Interviewer: What is the target, and where is the site?

Designer: It is an RNA polymerase sigma-70 factor from Bacteroidota. The site is mostly helical, with many hydrophobic side chains and some charged ones.

Interviewer: The target sequence is: MSQSFVSQKYSMKDGSNDLIEKLRQGNEAAYISLFNDYYSLLCAYSRRYVGRKDIAEEIVSETFFNLWNNRKKLGSVSSIKAYLFKAVANNSLQYLRKLKSEKKIEDYFSSTDGSNIGFKEVAENLTEQSLLVQELSIRIEDAVNQLPPQQQTVFRLKRFEGKTNKEIADEMGIAVKTVEMHLSKAMLSLRNDLKDYLPAFLLFLLLK

The starting design, a 76-residue minibinder, is: NKEDLKEIAEADLNIIARMVRKNGNSEEAQKLVRDLRIIVDILGPEDDDDEDEEEFVALIRALKRIIRKLAEAEEQ

Folding the sequences together gives this model.
Amino acid sequence: MSQSFVSQKYSMKDGSNDLIEKLRQGNEAAYISLFNDYYSLLCAYSRRYVGRKDIAEEIVSETFFNLWNNRKKLGSVSSIKAYLFKAVANNSLQYLRKLKSEKKIEDYFSSTDGSNIGFKEVAENLTEQSLLVQELSIRIEDAVNQLPPQQQTVFRLKRFEGKTNKEIADEMGIAVKTVEMHLSKAMLSLRNDLKDYLPAFLLFLLLK
Amino acid sequence: NKEDLKEIAEADLNIIARMVRKNGNSEEAQKLVRDLRIIVDILGPEDDDDEDEEEFVALIRALKRIIRKLAEAEEQ
Repeated sequence: MSQSFVSQKYSMKDGSNDLIEKLRQGNEAAYISLFNDYYSLLCAYSRRYVGRKDIAEEIVSETFFNLWNNRKKLGSVSSIKAYLFKAVANNSLQYLRKLKSEKKIEDYFSSTDGSNIGFKEVAENLTEQSLLVQELSIRIEDAVNQLPPQQQTVFRLKRFEGKTNKEIADEMGIAVKTVEMHLSKAMLSLRNDLKDYLPAFLLFLLLK
Repeated sequence: NKEDLKEIAEADLNIIARMVRKNGNSEEAQKLVRDLRIIVDILGPEDDDDEDEEEFVALIRALKRIIRKLAEAEEQ
């Protein structure tokens, strides 16, 4: 729904290159139309990161303010939708990093030694400090929890415990073909539930 | 095509998993690998939507970036 909604709305409201040129030229009507079309969606998107409506609204308002002030630099932008989501997500993550950094400074003084290995720190930074990666992990767990019971069991045994289809079939007392059917249905359900989050998540990974 | 892209993504993911195992195999790194494998699986080729293909390309770029960052960290 959300992926289809965004694609449909984007197709119906603008040709990306035409809109970008109007913005570069200072067309206030184009800016206002863009604001009206995307403000609520971007706030909902930011709220998933920051958890508070007022903070999300501040972030999105600042994003639009900066878009207008830097409009002459949009020539390198190929999609205003991608630009806006990227900017809102970056600003949302910066807000959360500031909160986490303040808390982490206290933890840092209690746990620092000289023995950190670079690989472990990088891996931990990709998983623990990136709230977008944490949000995806939470969304995966929520989607799995909503699966029908047998699909959920098969999925967890397969993907979380690493069991083969044959091992799962033996454990559950069902046919291997039934395990395959449950996995197929589970993956389709997860794809539909997570499809709305993946484009922004992947874009963020590429930007970092 | 998407089957070729999925094979590339799985190969890249296997590289990441191998690097994680060689470098302490922390619970955090294992969770990252697990989540990335789920993403690779749900972006599978069952739909021939061009939009899904672009998501696969973005995923592969992200996986290669992760490999590069991990390789750089190993040199330290």

What kind of evidence is there?

Designer: All structures and outcomes here are computed predictions, plausible but untested by experiment. Each variant is compared with the parent sequence, meaning the best design so far.

Interviewer: What does I42S do?

Designer: Binder Ile42, in helix 2, sits against target Met187, Leu190, Arg191, Leu194 and Leu198. The substitution is predicted to be harmful, and no reliable pose emerges. Serine is probably too small and polar for this largely hydrophobic patch.

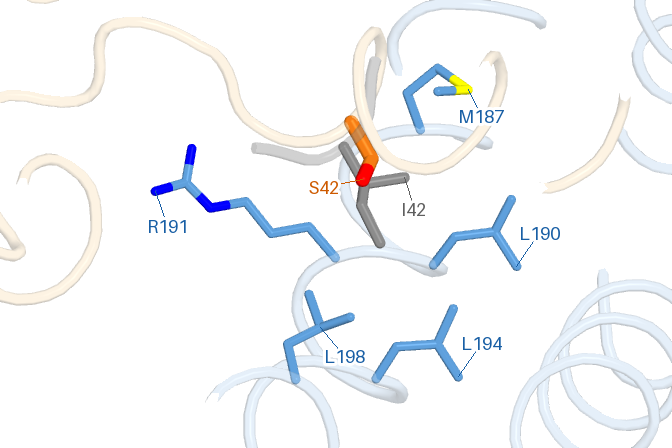
I42S near target Met187, Leu190, Arg191, Leu194 and Leu198, with the old side chain gray, the new one orange and target residues blue. Throughout, dashed lines are the polar contacts of just the one model drawn; the text goes by what most predictions agree on, which may be fewer bonds.

Interviewer: And I67V?

Designer: Binder Ile67, in helix 3, has no stable contact with the target. The predicted effect is neutral. The pose shifts, but valine makes no lasting contact either, and the parent sequence stays.

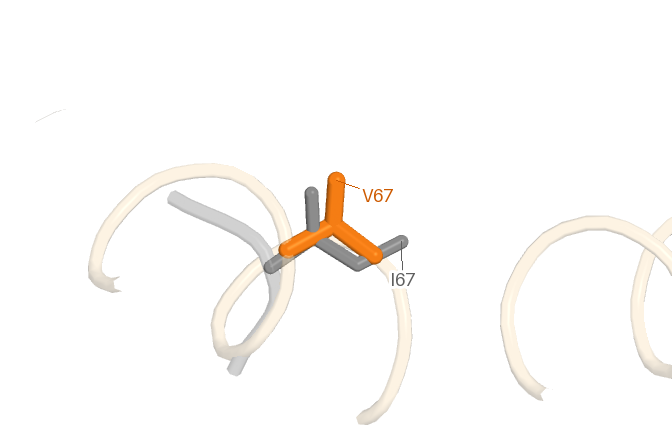
I67V, with no target residue near enough to show.

Interviewer: What about A29G+E55D?

Designer: Binder Ala29, in helix 2, lacks a steady partner, while Glu55, in helix 3, grazes target Gln3 and Leu202. The modelled interface deteriorates, leaving the binder's placement uncertain. Both new residues favor helices less than the old ones, a possible cause, but neither can be blamed alone.

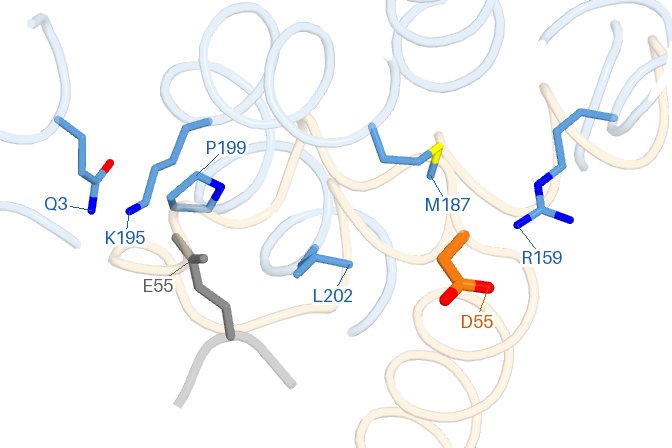
E55D with target residues including Gln3, Lys195 and Leu202.

Interviewer: How does N23W fare?

Designer: Asn23, in a binder loop, rests on target Phe119. This is a predicted loss, with no dependable pose. Tryptophan may be too bulky there, or the loop may need a backbone shape that asparagine adopts more easily.

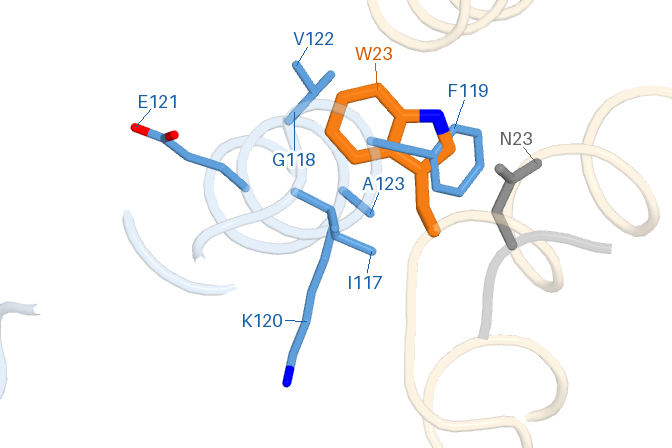
N23W beside the target stretch from Ile117 to Ala123.

Interviewer: What happens with I42W?

Designer: This again replaces the binder isoleucine lying against target Leu190, Leu194 and their neighbors. The modelled interaction gets weaker, and the binder cannot be placed with confidence. Since serine also loses, the patch seems to require a suitable size and shape as well as hydrophobicity. The starting design remains the parent sequence.

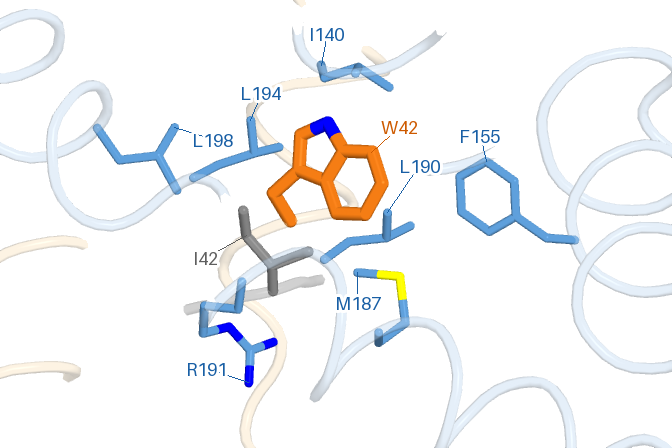
I42W among target Ile140, Phe155, Met187, Leu190, Leu194 and Leu198.

Interviewer: And E28S?

Designer: Binder Glu28, in helix 2, has no persistent target contact. The substitution is predicted to be helpful and is carried forward. Serine only brushes target Thr127, so the benefit may come from removing a negative charge near target Glu124 and Glu128.

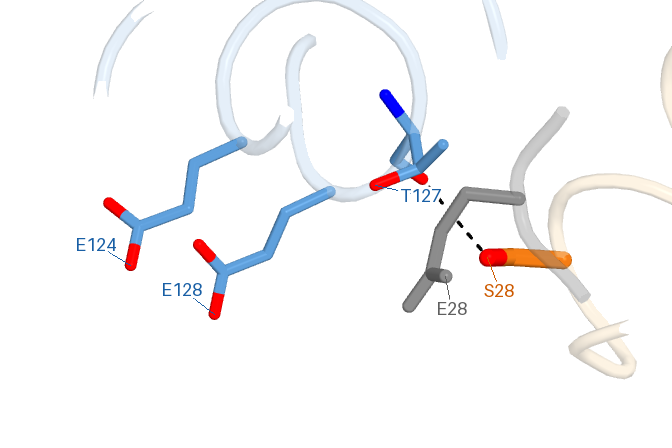
E28S near target Glu124, Thr127 and Glu128.

Interviewer: What does I38V do?

Designer: Binder Ile38, in helix 2, lies against target Ile140 and Phe155. The predicted effect is negative, so isoleucine stays. Valine keeps Ile140 but no longer reaches Phe155. That apparently outweighs a new contact between binder Arg37 and target Arg159, and the separation of binder Lys2 from the like-charged target Arg191.

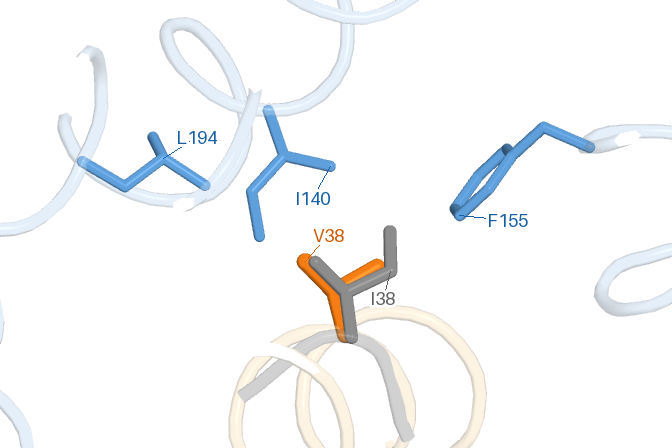
I38V with target Ile140, Phe155 and Leu194.

Interviewer: How about A29M?

Designer: In the current parent sequence, binder Ala29 just reaches target Thr127. The modelled interface improves, and methionine is kept. It lies against target Ala123 and Thr127, probably covering surface that alanine is too short to bury. The pose also shifts, and binder Asp47 gains a salt bridge to target Arg191.

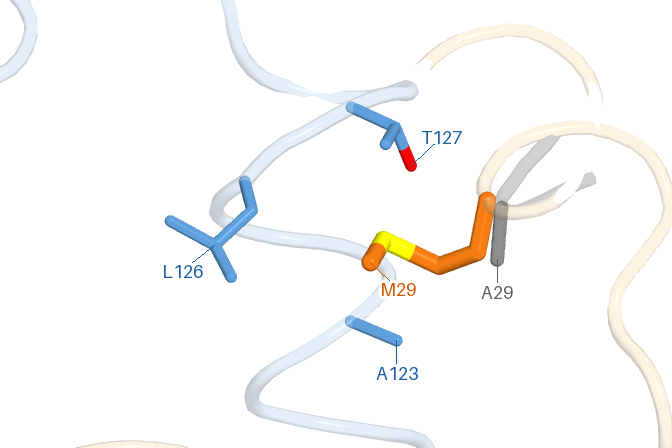
A29M near target Ala123, Leu126 and Thr127.

Interviewer: What comes of L32F+E55N?

Designer: Binder Leu32, in helix 2, contacts target Thr127 and Val133, and binder Glu55 now rests on target Leu202. The pair brings a predicted gain, and both join the parent sequence. Phe32 keeps leucine's partners and adds target Leu205, while Asn55 still meets Leu202. The larger ring may fill the space better, but the contributions cannot be separated.

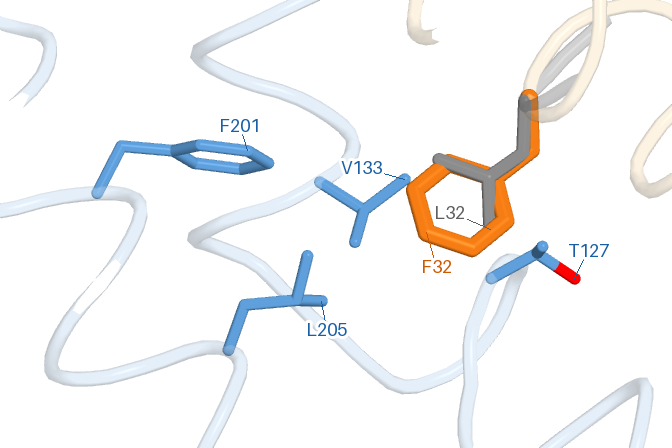
L32F among target Thr127, Val133, Phe201 and Leu205.

Interviewer: And F56L?

Designer: Binder Phe56, in helix 3, makes no consistent contact with the target. The modelled interaction gets stronger, so this variant becomes the parent sequence. Leucine has no stable target partner either, and the contacts do not explain the result.

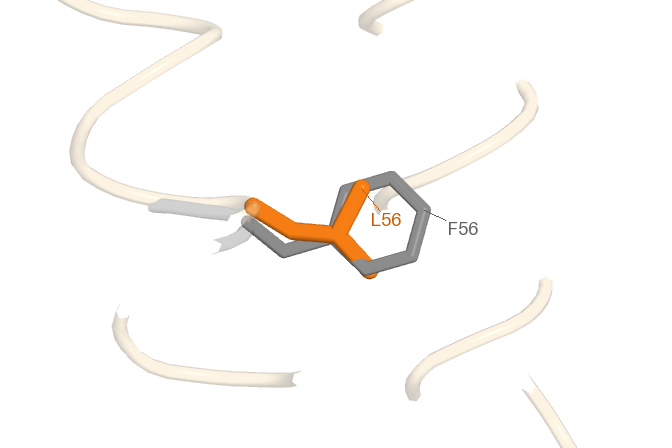
F56L, with no target residue within drawing range.

Interviewer: What does E53Q do?

Designer: Binder Glu53, also in helix 3, has no regular target partner. The substitution is predicted to be harmless, but brings no gain and is not kept. Although the pose moves, glutamine likewise stays unengaged, suggesting that this charge matters little.

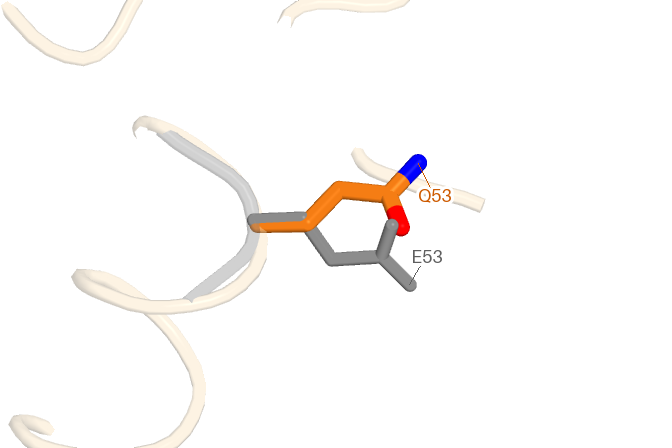
E53Q, with no target residue close enough to appear.

Interviewer: How does A62Y fare?

Designer: Binder Ala62, in helix 3, sits against target Leu205 and Leu206. The modelled interface is about as good as before, and alanine stays. Tyrosine meets the same leucines in a shifted pose. Binder Val20, Met29 and Phe32 gain contacts with target Phe119, Leu126 and Leu136, respectively. However, binder Leu36 and Ile39 lose target Phe201, and binder Lys69 loses its hydrogen bond to the backbone of target Lys208. These changes may cancel out.

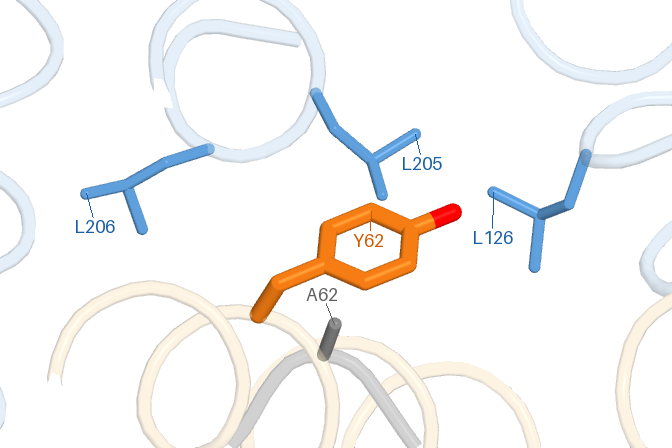
A62Y with target Leu126, Leu205 and Leu206.

Interviewer: What about E51L+R65S?

Designer: Both are in binder helix 3. Glu51 skims target Lys195 and Pro199, and Arg65 hydrogen-bonds to the backbone of target Lys208. There is no clear predicted gain or loss, so neither is adopted. Leu51 grazes Pro199, Ser65 has no steady partner, and the shifted pose brings binder Ile42 against target Met187. The hydrogen bond seems dispensable, at least in this combination.

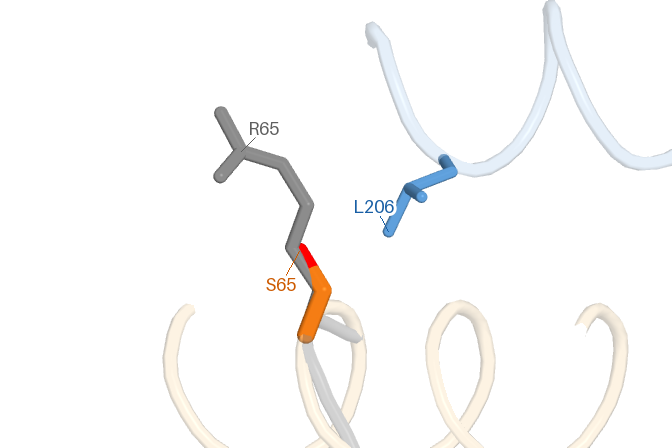
R65S near target Leu206.

Interviewer: And R34Y?

Designer: Binder Arg34, in helix 2, leans on target Phe160. The predicted effect is negative, and arginine is retained. Tyrosine touches both target Arg159 and Phe160, and as the pose shifts, binder Ile42 and Arg65 gain packing with target Met187 and Lys208, respectively. These added contacts leave the loss unexplained.

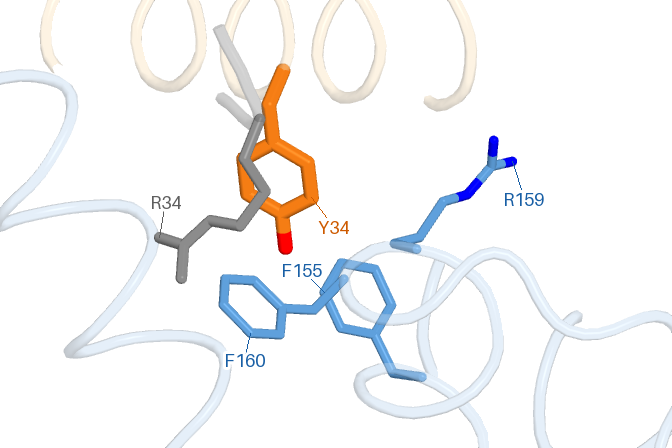
R34Y beside target Phe155, Arg159 and Phe160.

Interviewer: What happens with D41R?

Designer: Binder Asp41, in helix 2, forms a salt bridge with target Arg159 and touches target Met187. The modelled interaction is essentially unchanged, and the parent sequence stands. Arg41 lies against Arg159 despite their like charges, while binder Ile42 picks up Met187 and binder Arg65 settles against target Lys208. The salt bridge may contribute little, or the new packing may compensate.

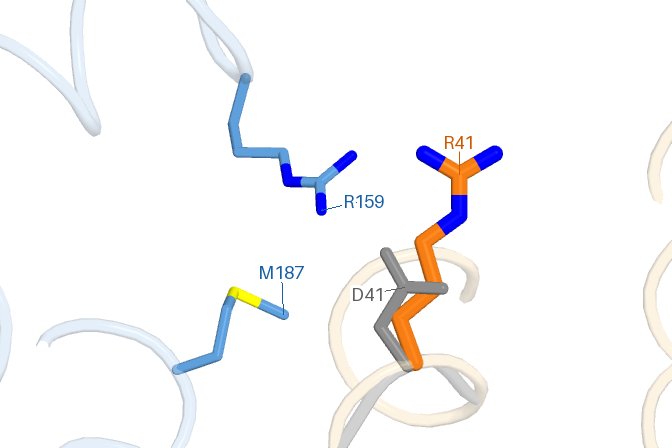
D41R with target Arg159 and Met187.

Interviewer: How about A58E?

Designer: Binder Ala58, in helix 3, lightly touches target Leu202 and Leu206. The predicted effect is neutral, so alanine remains. Glutamate makes the same glancing contacts, suggesting a tolerant position at the interface's edge. Elsewhere, binder Ser28 trades its hydrogen bond to target Thr127 for packing, and binder Ile42 and Pro45 gain contacts with target Met187 and Arg191, respectively.

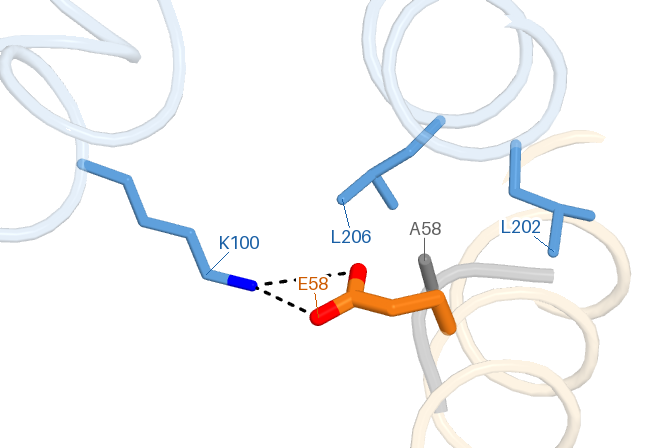
A58E near target Lys100, Leu202 and Leu206.

Interviewer: Which design is best overall?

Designer: The one carrying E28S+A29M+L32F+E55N+F56L, with a large predicted gain over the start and a confidently modelled interface. Its sequence is: NKEDLKEIAEADLNIIARMVRKNGNSESMQKFVRDLRIIVDILGPEDDDDEDEENLVALIRALKRIIRKLAEAEEQ

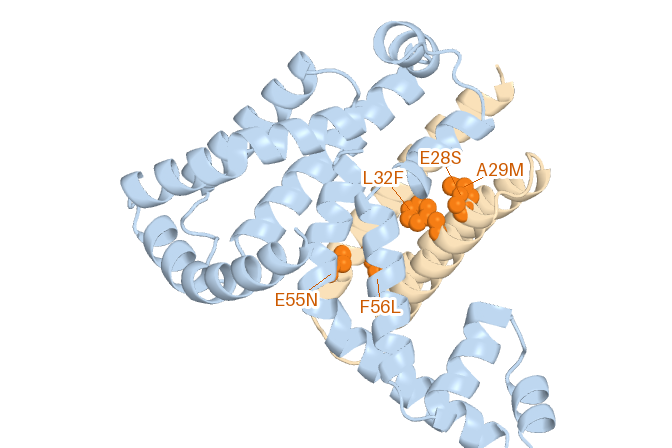
The whole final complex, with the target pale blue, the binder pale orange and side chains that differ from the start as orange spheres.

Interviewer: What does this target want from a binder?

Designer: The predictions favor well-fitted hydrophobic side chains along binder helix 2. Isoleucine at 42 suits the patch around target Leu190, Leu194 and Leu198, isoleucine at 38 reaches target Phe155, and methionine at 29 covers target Ala123 and Thr127. At binder position 28 they favor small, neutral serine, which in the final model hydrogen-bonds to target Thr127 and Glu128. Binder Phe32 and Asn55 are favored as a pair, and Leu56 for reasons that remain unclear.

Around this core, binder Leu59 and Ala62 cover target Leu202, Leu205 and Leu206, and binder Asn23 and Leu70 meet target Phe119. Binder Asp49 and Asp52 form salt bridges with target Arg191, though no variant tests them. The polar contacts of binder Asp41 and Arg65 appear replaceable.

In the binder, the predictions argue against a tiny polar or very bulky residue at 42, a shorter one at 38, tryptophan at 23, tyrosine at 34, and glycine at 29 combined with aspartate at 55.